# Editing a nanobody against a Phyllobacteriaceae transcriptional regulator

The nanobody covered a surface made mostly of loops, with a little helix and strand, on a transcriptional regulator from Phyllobacteriaceae. All structures and outcomes here came from computational prediction, and real binding may differ.

Target sequence: MTRVLAALSIALSTLYAPTVFSAELVFVEIKGCVYCIRFDRQMAPAYATSEIGKRVPLRRVDLMRRWPDDLKHVERPPYTPVFILVEDGREIGRFLGYRSPRQFNRDLRLMLQKAPLKLAEHLRSSGGGR

Starting nanobody: QVQLQESGGGLVQAGGSLRLSCAASGSNFRVLFMGWYRQAPGKEREQVAGIRSSGSTNYADSVKGRFTISRDNDTVYLQMNSLKPEDTAVYYCAAAVRERWSPFLVRAYWGQGTQVTVSS

Predicted complex (target, then binder):
């Protein structure tokens, strides 16, 4: 009984697992934006299943809705798409626009290289980061 | 800069119709998407309908079959038929406009809103 419930919890946890050290990639989007749609088609699925994406989950924020209270210390961009690396409600870095998977992965890599040592170590020790 | 001006709101009885209009104006701008959003008192703003420059449209489930979005140049229209008291809200026009300094960014612009009230 308990082990069956634990198995269901583990399956749900692999989607939204909390960690002791948490960071998110905030994807600021507008519904109907062609570049946001292109990201969704070309890159979002690959990111979600990548080692980086499992450790730094994609969080979608609709620019046309109220800016989340837990992001009150992160500057709301006036445009989209924008990708913002956030740890505990604080911005680590951001990059602007989506053109291709190649550009996204390059910009993501450059942003992660500038990340604080603590976050960089978290990504390496978990078998992710580079 | 782009300015959005809504019109066509008002008071109507349930089962009635209204047509909202939103004109985008400004110098040298390119609209990639226009849409209608609504906010009822005490509720979050929600998308009602949208239209891309390709002509592709989308609708909220709550308005499918009753509302029709259309576009003529930089003016967007929302034909609202079979109105219900639940459609009562402030309706906002929004546009996603290509950013001048980057062809891969869009900026959001909002109108000031127009009240739609549907009485039973």
């Amino acid at each position: 009984m308990t082990r069956v419930l634990a198995a269901l919890s583990i399956a749900l946890s692999t989607l939204y697992a909390p960690t002791v050290f948490s960071a998110e990639l905030v994807f600021v989007e507008i519904k109907g934006c062609v570049y946001c749609i292109r990201f969704d088609r070309q890159m979002a699925p690959a990111y979600a299943t990548s080692e980086i994406g499992k450790r730094v989950p994609l969080r979608r924020v609709d620019l046309m809705r109220r800016w989340p209270d837990d992001l009150k210390h992160v500057e709301r961009p006036p445009y989209t798409p924008v990708f913002i690396l956030v740890e505990d409600g604080r911005e680590i870095g951001r990059f602007l626009g989506y053109r291709s998977p190649r550009q996204f992965n390059r910009d993501l890599r450059l942003m992660l290289q500038k990340a604080p040592l603590k976050l960089a170590e978290h990504l390496r020790s978990s078998g992710g980061g580079r | 800069q782009v300015q959005l001006q809504e019109s066509g709101g008002g008071l109507v009885q349930a089962g009635g119709s209204l047509r909202l209009s939103c004109a985008a104006s400004g110098s040298n701008f390119r609209v990639l998407f226009m849409g209608w959003y609504r906010q009822a008192p005490g509720k979050e703003r929600e998308q009602v309908a949208g239209i891309r420059s390709s002509g592709s449209t989308n609708y909220a489930d709550s308005v499918k079959g009753r509302f029709t979005i259309s576009r003529d140049n930089d003016t967007v229209y929302l034909q609202m038929n079979s109105l219900k008291p639940e459609d009562t809200a402030v309706y906002y026009c929004a546009a996603a406009v290509r950013e001048r300094w980057s062809p891969f960014l869009v900026r959001a612009y909002w109108g000031q809103g127009t009240q739609v009230t549907v009485s039973s």

Residues were numbered sequentially along each chain, not by an antibody scheme. Each variant was made from the template, the best nanobody so far, and replaced it only if predicted to bind better.

## 1. Trp101 to Tyr

Trp101, in the binder's CDR3, rested against target Tyr79 and Leu96. The predicted verdict on Tyr was essentially unchanged binding. The smaller ring made no lasting contact, while small gains and losses appeared elsewhere. The Trp contacts seemed dispensable, but the template stayed.

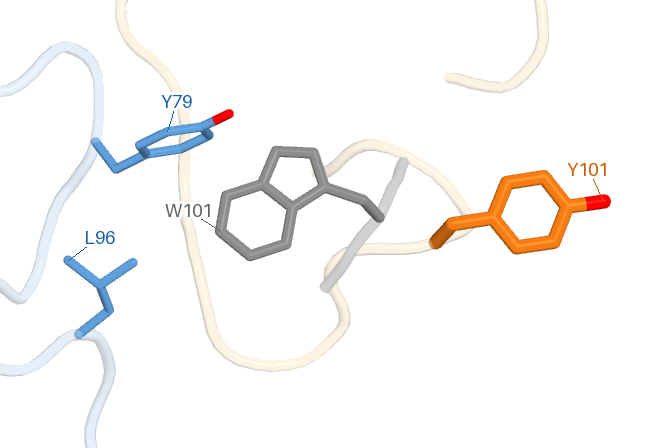
Trp101 to Tyr near target Tyr79 and Leu96, with the old side chain gray, the new one orange and target residues blue. Here and below, any dashes link polar atoms that lie close in one sampled model; only those that persist from model to model count as bonds in the text.

## 2. Leu105 to Tyr

Leu105, in CDR3, lay against target Tyr79, Pro81 and Leu96. Modelled engagement of the target persisted at about the same level. Tyr kept Tyr79 and Leu96 but lost Pro81, and some other binder contacts lapsed. An aromatic ring apparently fitted here without offering an advantage.

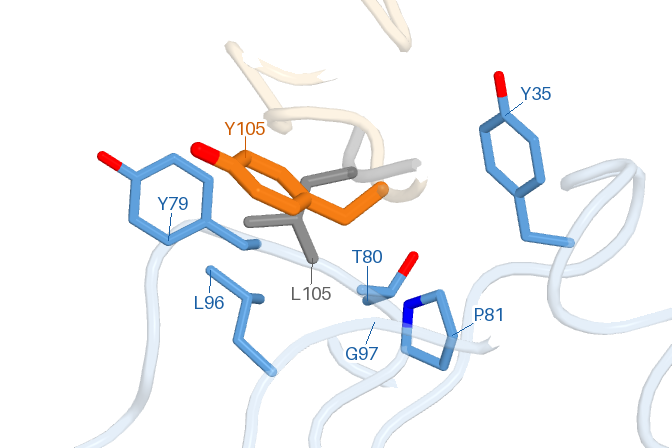
Leu105 to Tyr, with target Tyr79, Pro81 and Leu96.

## 3. Leu32 to Tyr and Phe104 to Tyr

Leu32, in CDR1, only grazed target Tyr35, while Phe104, in CDR3, leaned on target Tyr35 and Arg99. Judged against the template, the predicted hold was neither firmer nor looser. Binder Tyr32 just brushed target Val34, and Tyr104 kept the old ring's partners. Neither hydroxyl appeared to find a useful role.

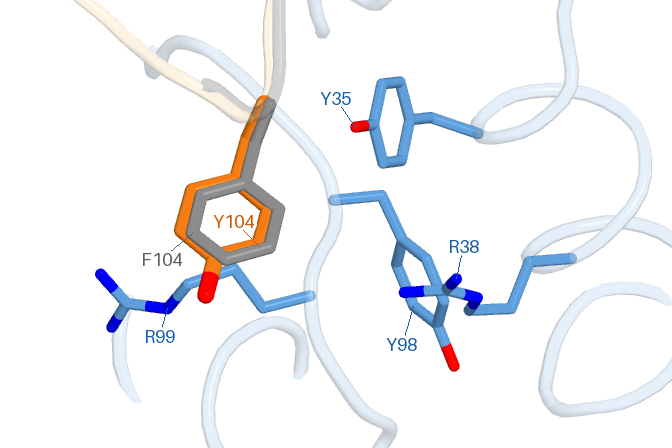
Phe104 to Tyr, with target Tyr35 and Arg99.

## 4. Ala96 to Val

Ala96, at the base of CDR3, had no stable contact with the target. The edit was computed to be favorable. Val reached target Ile30, and this added hydrophobic packing probably outweighed the contacts lost by binder Arg45 and Arg52. The variant became the template.

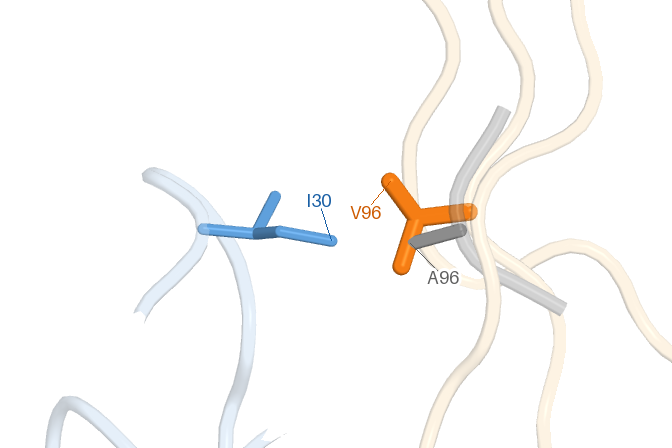
Ala96 to Val, with target Ile30.

## 5. Val106 to Asn

Val106, in CDR3, nestled against target Cys33, Tyr35 and Thr80, and its backbone hydrogen-bonded to that of Thr80. Predicted affinity after the edit stood below the template's. Asn kept the backbone bond but lost the packing, and binder Pro103 lost its backbone hydrogen bond to target Tyr35. A polar amide seemed ill suited to this largely nonpolar site.

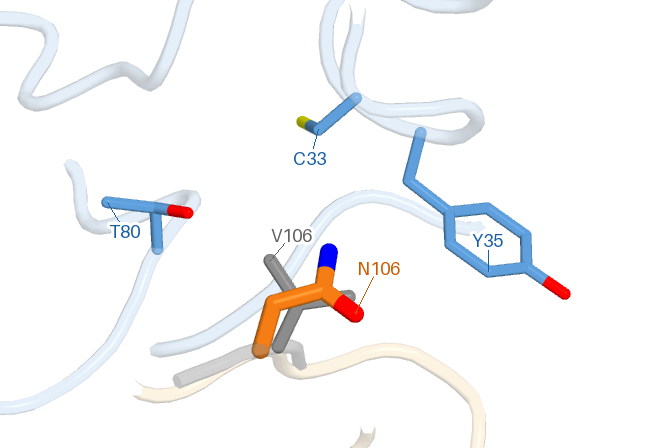
Val106 to Asn, with target Cys33, Tyr35 and Thr80.

## 6. Val96 to Asp and Val106 to Gln

Binder Val96 touched target Ile30, and Val106 sat against target Cys33, Tyr35 and Thr80. The computed verdict on the pair was sharply reduced binding. The nanobody could not be placed reliably. Putting polar groups against hydrophobic surface was a plausible cause, though the edits' shares could not be separated.

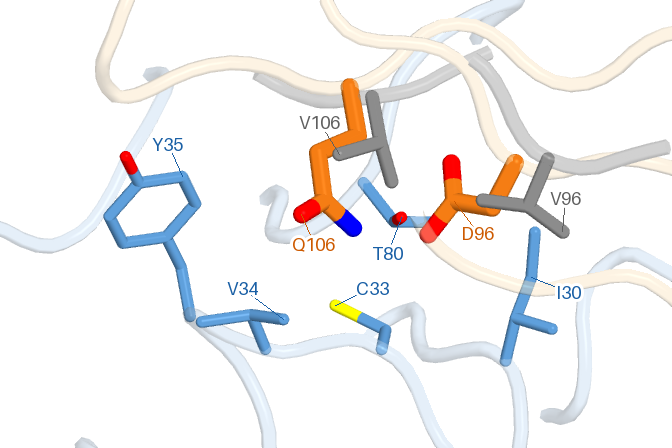
Val106 to Gln and Val96 to Asp, with target Ile30, Cys33, Tyr35 and Thr80.

## 7. Val106 to Phe

Binder Val106 still contacted target Cys33, Tyr35 and Thr80. Predicted engagement by the Phe variant intensified. The ring covered Cys33, Val34 and Tyr35 and retained the backbone bond to Thr80. Binder Val96 also reached target Met64, although binder Pro103 lost its hydrogen bond. A larger nonpolar group likely filled the site better, and this became the template.

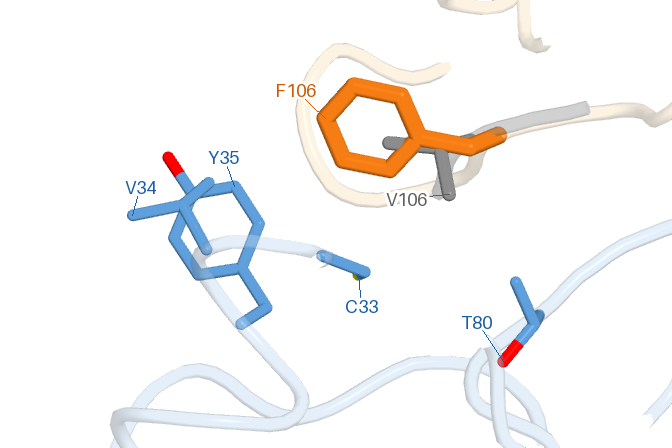
Val106 to Phe, with target Cys33, Val34, Tyr35 and Thr80.

## 8. Arg52 to Phe

Arg52, in CDR2, made no persistent target contact in this template. The variant's modelled hold was about as firm as before. Phe met target Gly32, and binder Glu44 gained a salt bridge to target Arg66. These additions apparently counted for little, and Arg52 stayed.

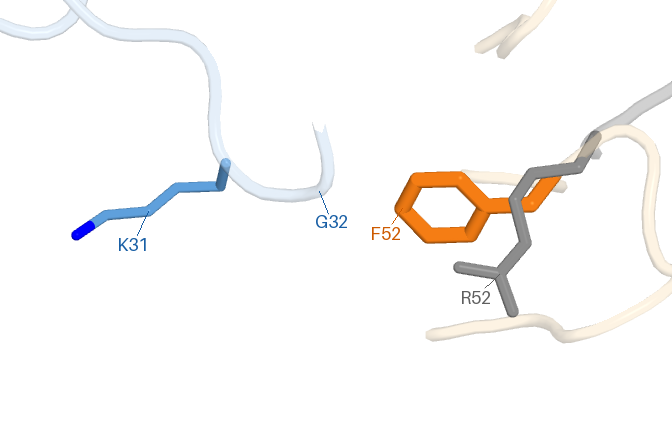
Arg52 to Phe, with target Lys31 and Gly32.

## 9. Leu105 to Trp and Arg107 to Ser

In CDR3, Leu105 touched target Tyr79 and Leu96, and Arg107 lay along target Pro78 and Tyr79. Together the edits were predicted to be favorable. Trp kept Leu's partners, while Ser kept only Tyr79. Binder Leu32 and Phe33 gained target Gly32 and Ile30 respectively, and binder Tyr37 hydrogen-bonded to the backbone of target Met64. The nanobody may have settled more snugly, but neither edit could be credited alone. Both entered the template.

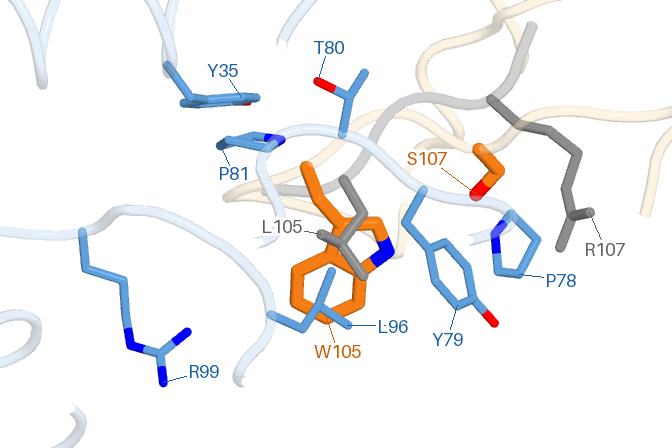
Leu105 to Trp and Arg107 to Ser, with target Pro78, Tyr79 and Leu96.

## 10. Phe104 to Leu

Binder Phe104 rested on target Arg99 and shared a backbone hydrogen bond with target Tyr98. Expected affinity after the edit stood roughly level with the template's. Leu lost that bond but touched target Gly97 as well as Arg99, suggesting that this position did not need a ring.

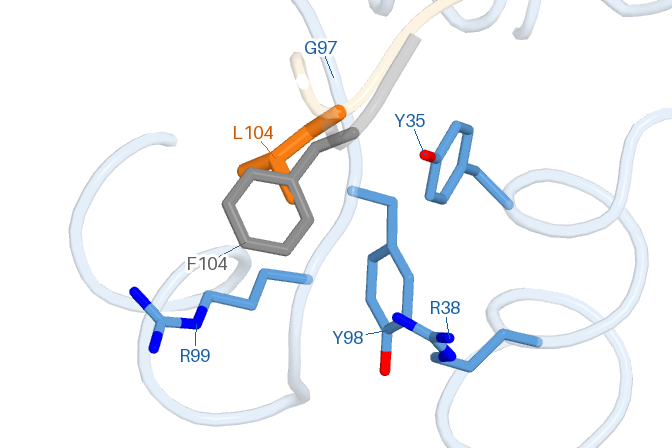
Phe104 to Leu, with target Gly97, Tyr98 and Arg99.

## 11. Trp105 to Ser and Ala108 to Tyr

Binder Trp105 covered target Tyr79 and Leu96. Ala108, also in CDR3, sat against target Pro78, with a hydrogen bond between their backbones. The predicted verdict was greatly reduced binding. No dependable arrangement of the complex emerged. Losing the indole, crowding Pro78 with Tyr, or both could have been responsible.

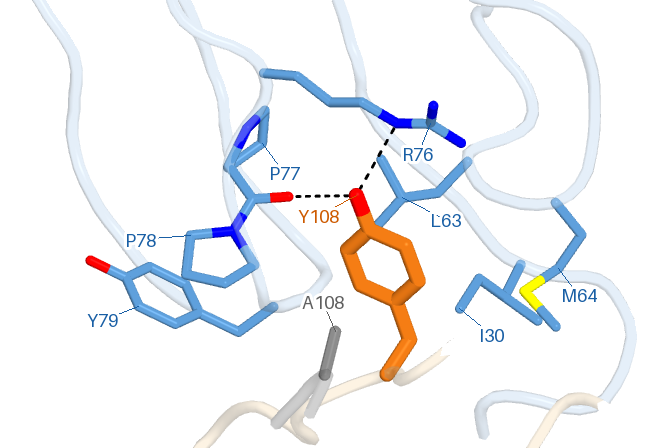
Ala108 to Tyr, with target Met64, Pro78 and Tyr79.

## 12. Leu32 to Tyr and Phe33 to Leu

In CDR1, Leu32 now touched target Gly32 and Cys33, and Phe33 spanned target Ile30 and Met64. Computed engagement waned steeply. Binder Tyr32 hydrogen-bonded to the backbone of target Gly32, but binder Leu33 made no lasting contact. Losing the Phe ring was a plausible cause, since variant 3 had tolerated Tyr32, but that earlier template differed and neither edit was isolated.

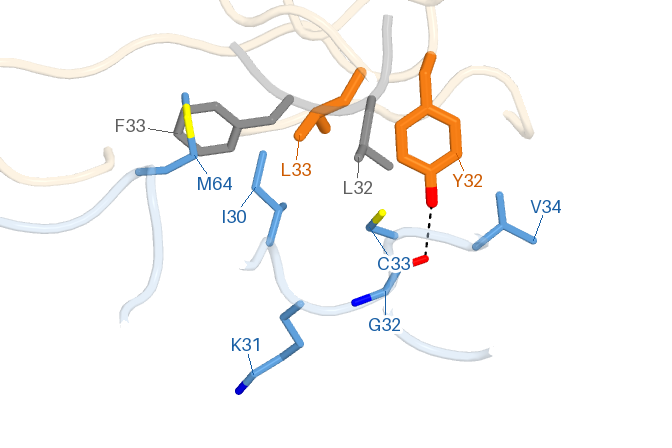
Leu32 to Tyr and Phe33 to Leu, with target Ile30, Gly32, Cys33 and Met64.

## 13. Trp105 to Met

Binder Trp105 lay across target Tyr79 and Leu96. Against the template, the Met variant's predicted hold was far looser. Met reached the same partners, while binder Phe104 lost its backbone bond to target Tyr98. These contacts hardly explained so large a drop, as variant 10 had lost that bond harmlessly. The broad, rigid indole may have braced CDR3 in this template.

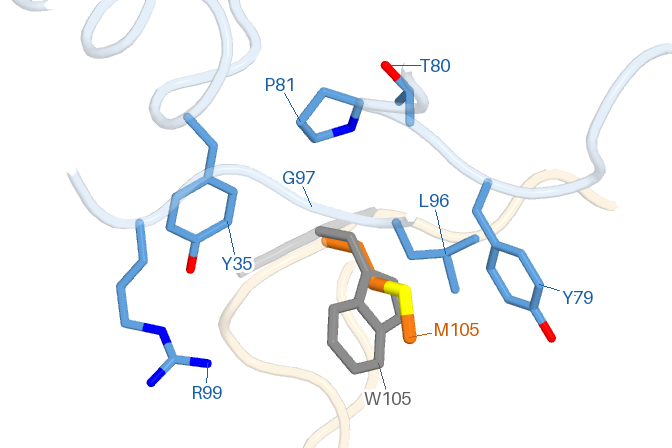
Trp105 to Met, with target Tyr79 and Leu96.

## 14. Val96 to Gly and Ser107 to Pro

Binder Val96 bridged target Ile30 and Met64, and Ser107 touched target Tyr79. The pair was modelled as strongly unfavorable. The nanobody's position became too uncertain to read contacts. Gly removed a hydrophobic side chain, and Pro may have distorted CDR3 between its backbone bonds to the target. Either could have mattered.

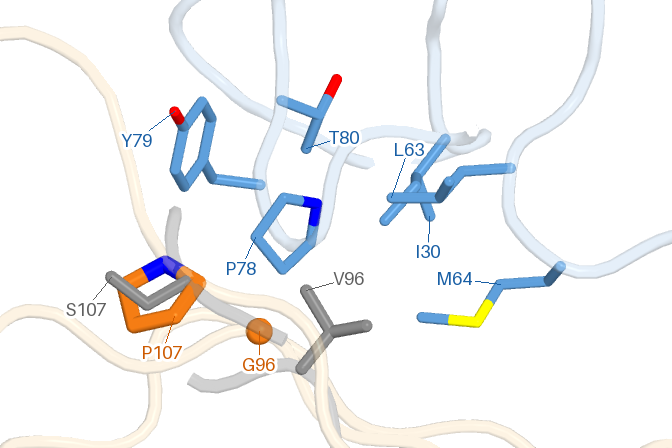
Val96 to Gly and Ser107 to Pro, with target Ile30, Met64 and Tyr79.

## 15. Asn58 to Phe and Phe106 to Leu

Asn58, in CDR2, skimmed target Arg65, while binder Phe106 covered target Cys33, Val34 and Tyr35. Predicted affinity stood below the template's. Phe58 found no stable partner. Leu106 traded Val34 for Thr80, and CDR1 lost its contacts with target Gly32 and Ile30. This fitted a preference for a ring at 106, though Phe58 may have contributed.

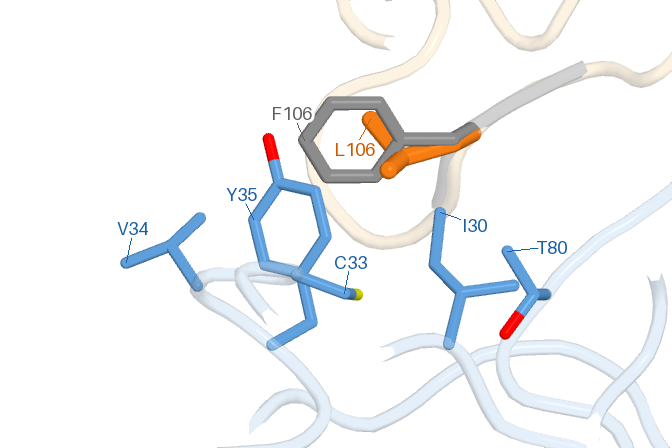
Phe106 to Leu, with target Cys33, Val34, Tyr35 and Thr80.

## 16. Phe106 to Glu

Binder Phe106 occupied the site formed by target Cys33, Val34 and Tyr35. The computed verdict on Glu was much weaker binding. It still touched Cys33 and Tyr35 and hydrogen-bonded to the Val34 backbone, but binder Leu32, Phe33 and Tyr37 all lost contacts. The new bond probably could not repay the cost of burying a charge and removing the ring.

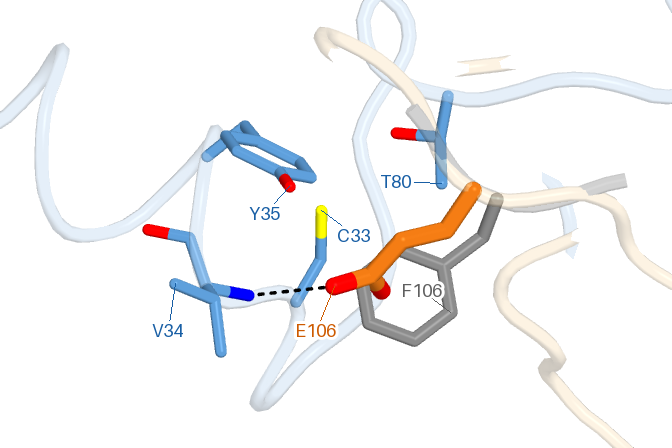
Phe106 to Glu, with target Cys33, Val34 and Tyr35.

## 17. Arg52 to Phe

In this template, binder Arg52 lay against target Lys31, bringing positive charges close together. Modelled engagement by the Phe variant intensified. The ring met target Ile30 and Lys31, likely replacing repulsion with nonpolar packing. In variant 8 there had been no such repulsion to relieve, which may explain the difference. This became the template.

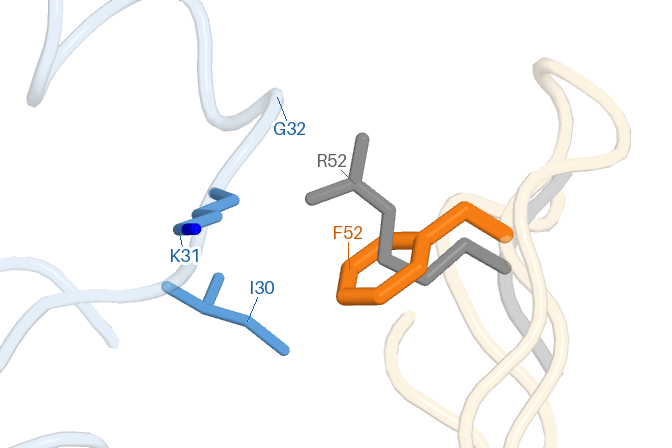
Arg52 to Phe, with target Ile30 and Lys31.

## 18. Phe104 to Tyr

Binder Phe104 leaned on target Arg99, with its backbone bonded to target Tyr98. The variant's predicted hold was no firmer or looser than the template's. Tyr preserved both interactions, and its hydroxyl seemed to add nothing, so Phe stayed.

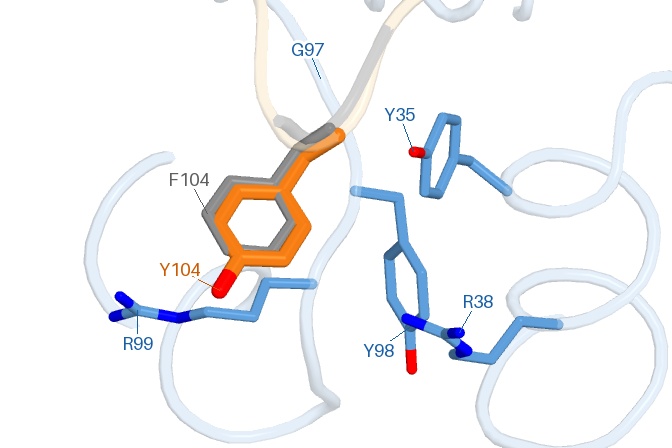
Phe104 to Tyr, with target Tyr98 and Arg99.

## The final design and what the target wanted

Variant 17 was the best overall, carrying Arg52 to Phe, Ala96 to Val, Leu105 to Trp, Val106 to Phe and Arg107 to Ser. It was predicted to bind far better than the starting nanobody, through a confidently modelled interface.

Final nanobody: QVQLQESGGGLVQAGGSLRLSCAASGSNFRVLFMGWYRQAPGKEREQVAGIFSSGSTNYADSVKGRFTISRDNDTVYLQMNSLKPEDTAVYYCAAVVRERWSPFWFSAYWGQGTQVTVSS

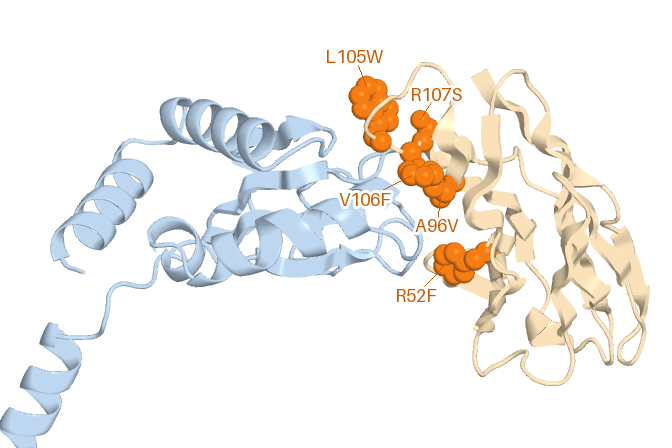
The whole final complex, with the target pale blue, the binder pale orange and side chains that differ from the start as orange spheres.

The predictions favored large aromatics in the middle of CDR3: Phe106 against target Cys33, Val34 and Tyr35, and Trp105 against target Tyr79 and Leu96. Backbone hydrogen bonds from binder residues 106 and 108 to target Thr80 and Pro78 ran alongside. Around target Ile30, Lys31 and Met64, they favored nonpolar cover from binder Val96 and Phe52, and probably Phe33. Binder position 104 accepted Phe, Tyr or Leu, and 101 tolerated Tyr on the starting template.

The predictions argued against polar or charged side chains at binder position 106, Met in place of Trp105, and a positive charge pressed against target Lys31. Asp or Gly at 96, Leu at 33, Ser at 105, Pro at 107 and Tyr at 108 were also suspect, although each was tested only alongside another edit.